Scientist: The target is a bacterial PPOX class F420-dependent oxidoreductase, and the binder is an antibody Fv.

Target sequence: MQPHESLRSERYINVETFKRDGNGVKTPVWFVNVRDKLGVFTNGKSYKVKRLRRNPKVRVAACDARGGVGKSPTWYEGRGEIVSDSKRVDAVYDALKAKYGVQMWFVTLGARLSGRLKDWTVIELDLGSAD

Starting Fv: VH: QVQLQQSGADLVRPGASVKLSCTASGFTITDYAMHWVKQRPEQGLEWIGRIFPQLGDIKYAPKFQDKATLTADTSSNTAYLQLSSLTSEDTAVYYCGRIGLIPSWGQGTTLTVSS VL: DIVMTQSQKLMSTSVGDRVSITCKASQIDFGFIAWYQQKPGQSPKPLIYLADNRNTGVPDRFTGSGSGTDFTLTINNVQSDDLADYFCLQDDTLPYTFGAGTKLELK

A model of the two together, with the target as the first chain:
Amino acid sequence: MQPHESLRSERYINVETFKRDGNGVKTPVWFVNVRDKLGVFTNGKSYKVKRLRRNPKVRVAACDARGGVGKSPTWYEGRGEIVSDSKRVDAVYDALKAKYGVQMWFVTLGARLSGRLKDWTVIELDLGSAD
Amino acid sequence: QVQLQQSGADLVRPGASVKLSCTASGFTITDYAMHWVKQRPEQGLEWIGRIFPQLGDIKYAPKFQDKATLTADTSSNTAYLQLSSLTSEDTAVYYCGRIGLIPSWGQGTTLTVSS
Amino acid sequence: DIVMTQSQKLMSTSVGDRVSITCKASQIDFGFIAWYQQKPGQSPKPLIYLADNRNTGVPDRFTGSGSGTDFTLTINNVQSDDLADYFCLQDDTLPYTFGAGTKLELK
Repeated sequence: MQPHESLRSERYINVETFKRDGNGVKTPVWFVNVRDKLGVFTNGKSYKVKRLRRNPKVRVAACDARGGVGKSPTWYEGRGEIVSDSKRVDAVYDALKAKYGVQMWFVTLGARLSGRLKDWTVIELDLGSAD
Repeated sequence: QVQLQQSGADLVRPGASVKLSCTASGFTITDYAMHWVKQRPEQGLEWIGRIFPQLGDIKYAPKFQDKATLTADTSSNTAYLQLSSLTSEDTAVYYCGRIGLIPSWGQGTTLTVSS
Repeated sequence: DIVMTQSQKLMSTSVGDRVSITCKASQIDFGFIAWYQQKPGQSPKPLIYLADNRNTGVPDRFTGSGSGTDFTLTINNVQSDDLADYFCLQDDTLPYTFGAGTKLELK
């Protein structure tokens, strides 16, 4: 089973992005399958996006809301792309709205209240086999 | 260029069923939620439901849950709205489209239910 | 269901005027409001998404604003081509719901 199919029913994934020194930072996120990739809608000025601009390497595992991955987690290696094409951004946004429904406003609430939703962007995660 | 081409006007009898089509070009329908909307002059615009083929997710407005069936054929890039047990209340213009951040609507299909 | 109320069903204006069309939601909406233009015999044309963002190709004389329950479409320097029905849509909570519309006509 391909990694994106293995994760389809999960509510959260822990996305590991890497600092300049090679150390990883794990961030639990909402995500959605779009074709054979995973889409994440996030603040474009966040550190996870800044790290991805430098180093597109990612590792991903299913997790709980706090980032807990359990005792024997499966981590998938892959690459993250920051998407600038508005049609691709719209596709991920639509899919996230469909998956999370009314809870989608929770993801965007802070940005809507502060007027910063325009700074949000999409990360597409292209995952390989399990490591 | 994004386009949504809907099937032509239809005249049907009460009690029958009809299947309206909406074919997309310029994008792949599996990537988006495809919505259907009913328009009547006195009742305005009513959201019928949506289908998101890649997610296997279909949602209906409660008043259409026993009236409408949404399907999609990804190989022909076409979404369908089936309406059952037609009555005069189903006489309307029906639109398909995307709502999200980059909306796009088809030209509409006029359905007339008449004895 | 969320009720979207457009209290003005008909507004009379003149070319060059500024008009404001209002839409009130029956509960707080966090900016999942769209505005559409519709002329007789045509499909709805999108104008505004996410309360205050213009869709591609929409002139900058169209602006969206508002928060909470009160949302406004403002048309500056009305042109004869702007004479149409205007309606709002909330796409926050299922089922999605539309305002009944406001018709803009010449005096």

Where do they meet?

Colleague: On a mostly helical surface that mixes acidic D90 and D94, basic K87, K97 and R112, and hydrophobic Y93, W105 and L117, with R35 on a nearby loop. Binder residues carry VH or VL, target residues have no prefix, and numbering is sequential along each chain. All structures and outcomes here are model predictions, not measurements.

Scientist: What does VH D57→N + VH L101→F do?

Colleague: VH D57 in CDR-H2 grazes A98, while VH L101 in CDR-H3 rests against D90 and Y93, its backbone hydrogen-bonding to D90. Predicted binding is weaker. The variant has no reliable pose, so crowding by the ring is only a guess.

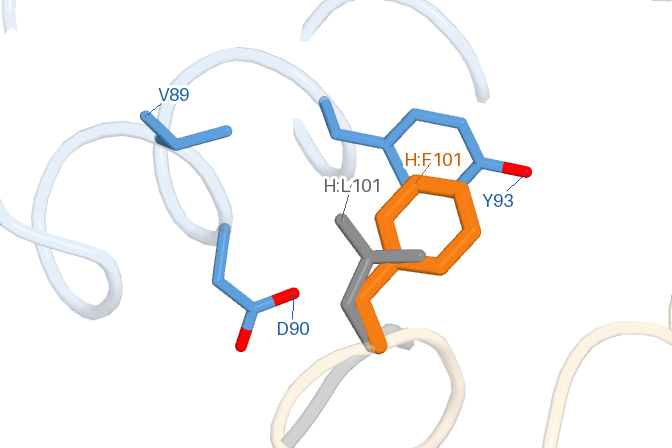
VH L101→F is overlaid on the parent pose near V89, D90 and Y93, with the old side chain gray, the new orange and target residues blue. Throughout, dashed lines are the polar contacts of just the one model drawn; the discussion ignores those that don't recur across predictions.

Scientist: And VH L55→E + VL D92→E?

Colleague: VH L55 in CDR-H2 leans on A95, and VL D92 in CDR-L3 skims V102. This variant is predicted to bind worse. Its placement is uncertain, but a charge may suit the small, nonpolar A95 poorly.

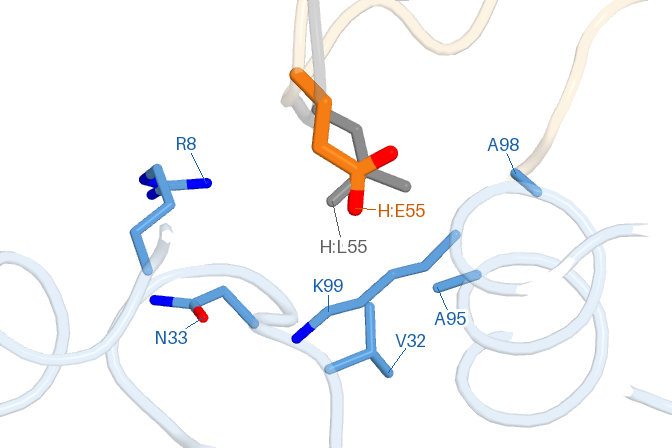
VH L55→E is overlaid on the parent pose near N33, A95 and A98.

Scientist: What about VH I102→L + VL D91→W?

Colleague: VH I102 in CDR-H3 contacts S86 and D90, with a backbone hydrogen bond to D90. VL D91 in CDR-L3 holds K97 by a salt bridge and a backbone hydrogen bond. Computed binding goes down. The new contacts are unclear, though tryptophan cannot keep a salt bridge.

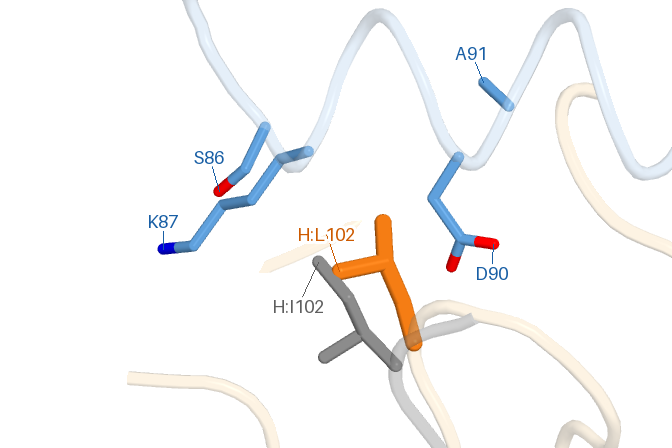
VH I102→L is overlaid on the parent pose beside S86 and D90.

Scientist: How does VH D31→H + VH Q54→W fare?

Colleague: VH D31 in CDR-H1 forms a salt bridge with R35, and VH Q54 in CDR-H2 hydrogen-bonds to that arginine's backbone. The pair is predicted to diminish binding. No dependable pose emerges; losing the charge pairing is one possible cause.

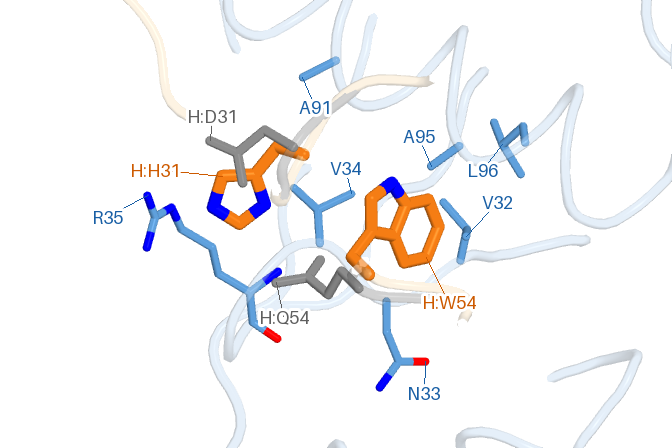
VH D31→H + VH Q54→W is overlaid on the parent pose near V34 and R35.

Scientist: And VH F52→K + VL F30→W?

Colleague: VH F52 in CDR-H2 covers D94, A95 and A98. VL F30 in CDR-L1 meets W105, its backbone hydrogen-bonding to R112. Predicted binding is weaker, so the start remains the parent sequence. The geometry is unresolved, but lysine may cover alanines less well than a ring.

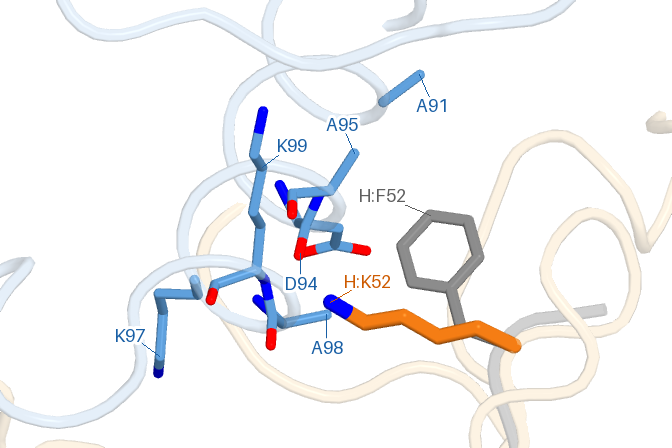
VH F52→K is overlaid on the parent pose near D94, A95 and A98.

Scientist: What happens with VH T28→N + VH A33→L?

Colleague: These CDR-H1 residues only brush R35 and D94, respectively. Computed binding goes up sharply, and this becomes the parent sequence. VH N28 still just brushes R35, but VH L33 presses against D94 and hydrogen-bonds to it through the backbone. Leucine plausibly fills spare room, though neither mutation is tested alone. The gain comes despite VH F52 releasing D94, VH Q54 releasing R35 and VH L55 releasing A95.

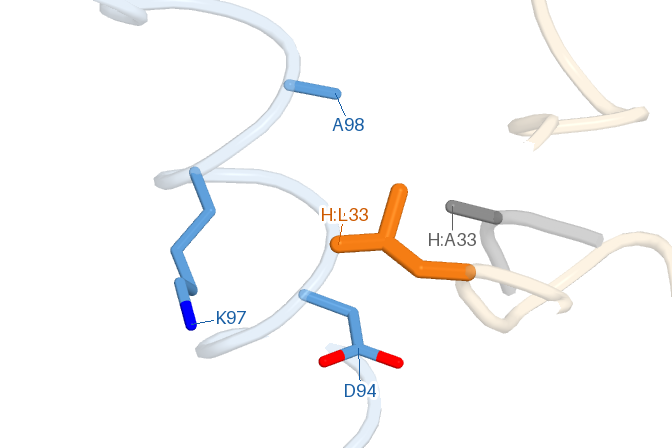
VH A33→L is shown with D94, K97 and A98.

Scientist: What about VH G26→Q + VL G31→L?

Colleague: VH G26 in CDR-H1 grazes K87, and VL G31 in CDR-L1 has no lasting contact in this parent. The variant is predicted to bind worse. VH Q26 finds no partner, and VL L31 lies against R112. VL D92 gains a hydrogen bond to W105, but VL D91 loses its bonds to K97. Replacing flexible glycines may reshape the loops.

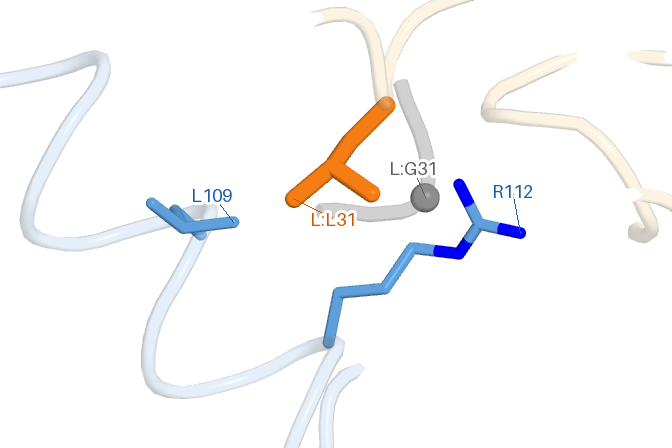
VL G31→L is shown with L109 and R112.

Scientist: And VL D92→L + VL Y96→K?

Colleague: In CDR-L3, VL D92 now lacks a stable contact, while VL Y96 hydrogen-bonds to K97. These mutations are predicted to weaken binding. The VL L92 backbone bonds to W105 and some packing appears elsewhere, but neither VL K96 nor VL D91 holds K97. The lysines may repel each other.

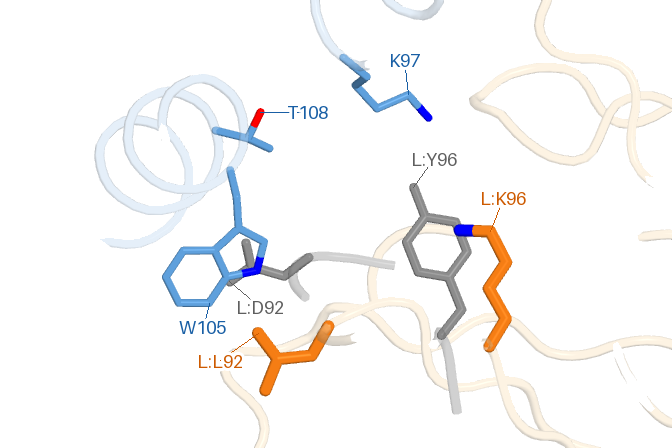
VL D92→L + VL Y96→K is shown with K97, W105 and T108.

Scientist: How about VH L101→F + VL L50→I?

Colleague: VH L101 sits against D90 and Y93, and VL L50 in CDR-L2 against L117. Predicted binding is much weaker, with no trustworthy pose. Both variants carrying VH F101 lose ground, suggesting a poor fit for the ring, although each has a second mutation.

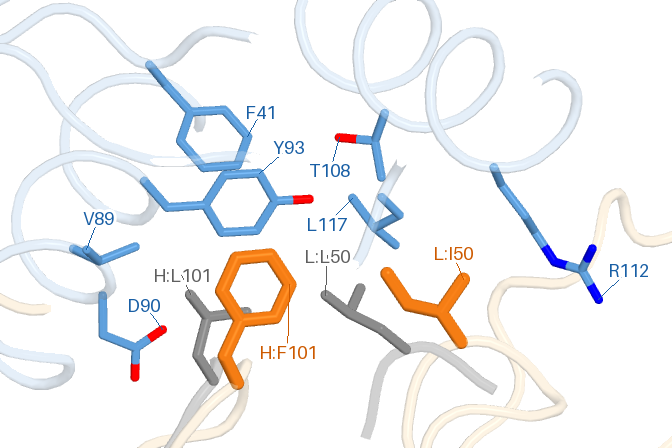
VH L101→F + VL L50→I is shown with D90, Y93 and L117.

Scientist: What does VH N28→T + VL Y96→V do?

Colleague: It restores the original threonine at the glancing R35 contact and replaces the tyrosine bonded to K97. Computed binding goes down. VH T28 still skims R35, VL V96 makes no lasting contact, and VL D91 loses its backbone bond to K97, though VH L33 now reaches that lysine. Losing the tyrosine seems the likelier cause.

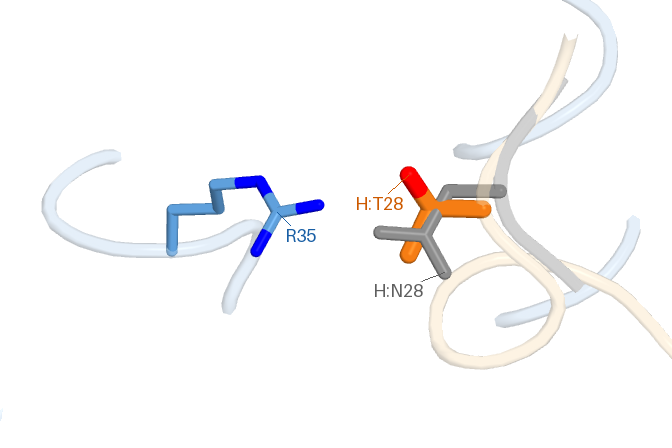
VH N28→T is shown with R35.

Scientist: And VH N28→D + VL D91→W?

Colleague: VH N28 lies at the edge of R35, and VL D91 pairs with K97. The variant is predicted to bind far worse and cannot be placed reliably. VL W91 again accompanies a loss, perhaps because it is too bulky there.

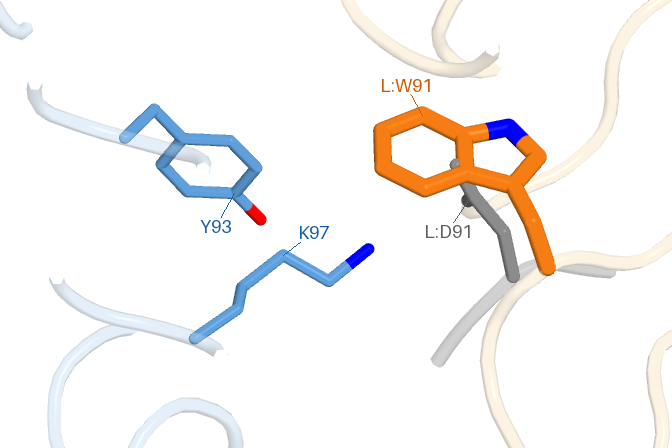
VL D91→W is shown with Y93 and K97.

Scientist: What about VH G26→Y + VH L33→P?

Colleague: VH G26 grazes K87, while VH L33 engages D94 through packing and its backbone. Computed binding goes down steeply. There is no clear pose, but proline lacks an amide hydrogen and constrains the loop, which could disrupt the bond to D94.

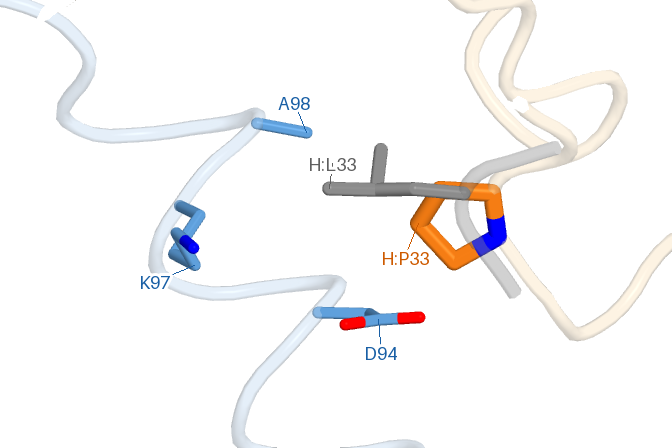
VH L33→P is overlaid on the parent pose near D94, K97 and A98.

Scientist: How does VH I102→T + VL D92→F fare?

Colleague: VH I102 contacts S86 and D90, and VL D92 has no regular partner. Predicted binding is stronger, making this the parent sequence. VH T102 keeps the packing and backbone bond, reaches K87 and adds a side-chain hydrogen bond to D90. Its hydroxyl is the plausible contributor, since VL F92 stays unengaged, but the effects aren't separated. VH L33 also meets K97, while VL D91 loses its bonds there, so those appear dispensable.

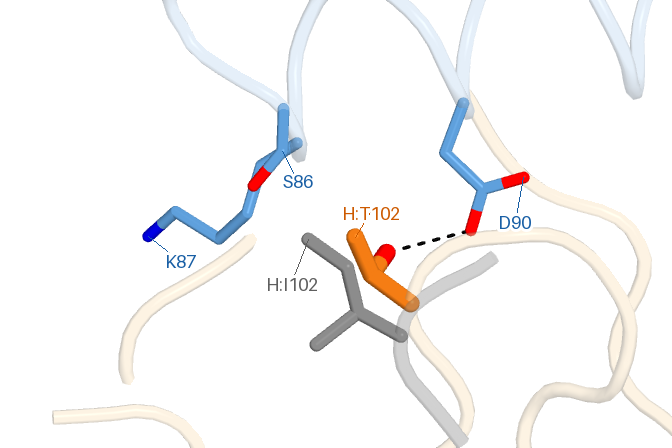
VH I102→T is shown with S86, K87 and D90.

Scientist: And VH G26→P + VH R98→S?

Colleague: The VH G26 backbone now hydrogen-bonds to K87, and VH R98 in CDR-H3 lightly contacts K87 and D90. The pair is predicted to diminish binding greatly. VH P26 loses its contact, VH S98 bonds to K87, and the Fv shifts. Despite new contacts elsewhere, VH Y32 leaves D90 and VH L33 loses its D94 bond. Either original residue may help position the loops.

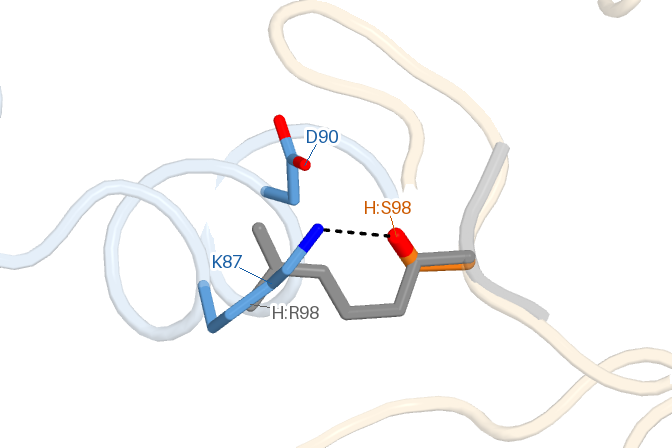
VH R98→S is shown near K87 and D90, with the parent overlaid on the variant's pose.

Scientist: What happens with VH Y32→Q + VL F92→R?

Colleague: VH Y32 in CDR-H1 lies across D90 and A91 and hydrogen-bonds to the K87 backbone; VL F92 is unengaged. Predicted binding is far weaker. VL R92 reaches W105, but the pose moves, VH Q32 merely skims the helix, VH L101 loses D90 and VH T102 loses S86. The ring may brace this region in a way flexible glutamine cannot.

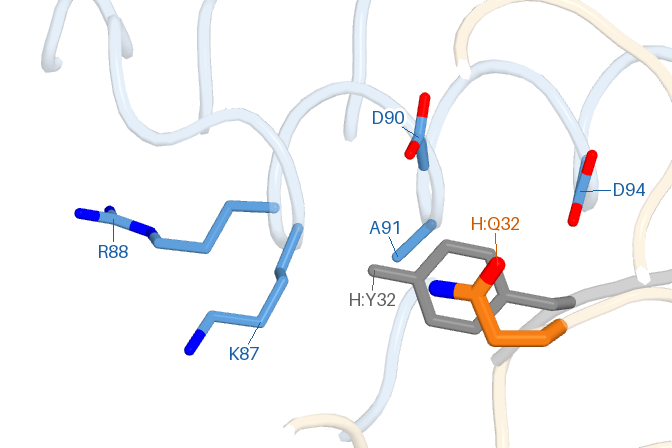
VH Y32→Q is shown with K87, D90, A91 and D94.

Scientist: What about VH L101→I + VH T102→Y?

Colleague: Both residues grip D90, with VH L101 also against Y93 and VH T102 against S86 and K87. This is predicted to weaken binding severely. VH I101 retains only Y93, and VH Y102 lies against S86, V89 and D90. Neither hydrogen-bonds to D90, a loss that probably outweighs a new salt bridge from VL D52 to R112.

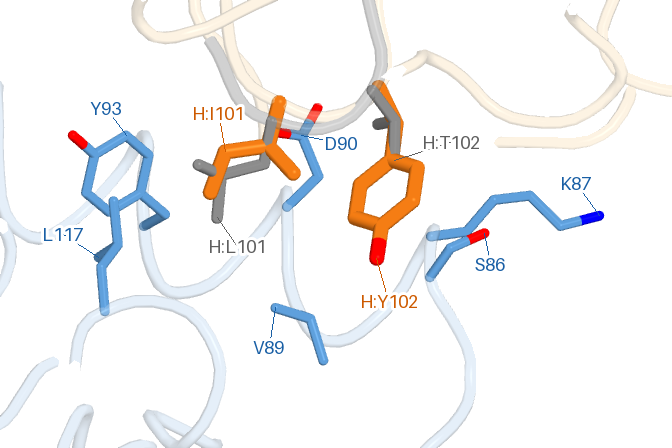
VH L101→I + VH T102→Y is shown with S86, V89, D90 and Y93.

Scientist: And VL Y49→R + VL F92→E?

Colleague: Neither the framework residue VL Y49 nor VL F92 touches the target consistently. The pair is predicted to boost binding and is carried forward. The replacements make no lasting contact either, so the contacts don't explain the gain.

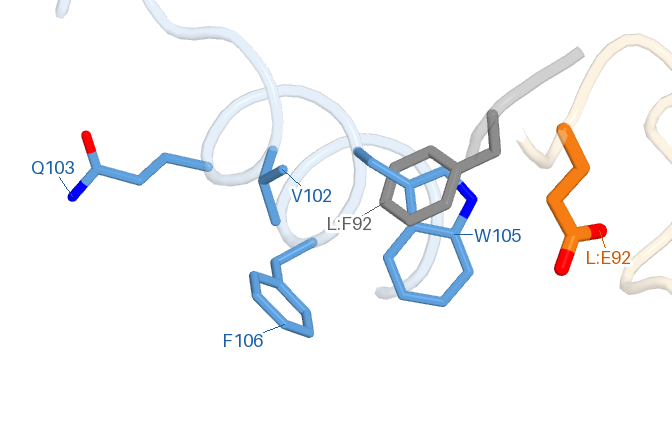
VL F92→E is shown with V102, Q103, W105 and F106.

Scientist: Which design comes out best overall?

Colleague: The one carrying VH T28→N + VH A33→L + VH I102→T + VL Y49→R + VL D92→E. It is predicted to bind far better than the start, with a confidently modelled interface.

Final Fv: VH: QVQLQQSGADLVRPGASVKLSCTASGFNITDYLMHWVKQRPEQGLEWIGRIFPQLGDIKYAPKFQDKATLTADTSSNTAYLQLSSLTSEDTAVYYCGRIGLTPSWGQGTTLTVSS VL: DIVMTQSQKLMSTSVGDRVSITCKASQIDFGFIAWYQQKPGQSPKPLIRLADNRNTGVPDRFTGSGSGTDFTLTINNVQSDDLADYFCLQDETLPYTFGAGTKLELK

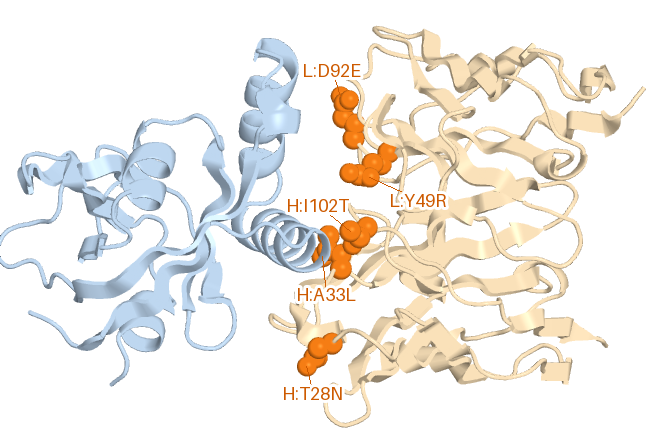
The whole final complex is shown with the target pale blue, the binder pale orange and side chains that differ from the start as orange spheres.

Scientist: So what does this target want from a binder?

Colleague: The predictions favor close packing and hydrogen bonds along the helix bearing D90 and D94. Around D90, that means tyrosine at VH 32, a salt-bridging arginine at VH 98, leucine at VH 101 and threonine's small hydroxyl-bearing side chain at VH 102. Leucine at VH 33 covers D94 and K97, and phenylalanine at VH 52 covers A95 and A98. At the flanks, acidic VH D31 pairs with R35, VL L50 meets L117, and the backbones of VL F30, VL G31 and VL L50 hold R112.

They disfavor proline at VH 26 or VH 33, aromatic bulk at VH 101, VH 102 or VL 91, and replacing VH Y32 or VL Y96. Even swaps between leucine and isoleucine accompany weaker predicted binding. Because the mutations come in pairs, these preferences are inferences, but they point toward preserving the hydrogen bonds to D90 and D94 before seeking contacts elsewhere.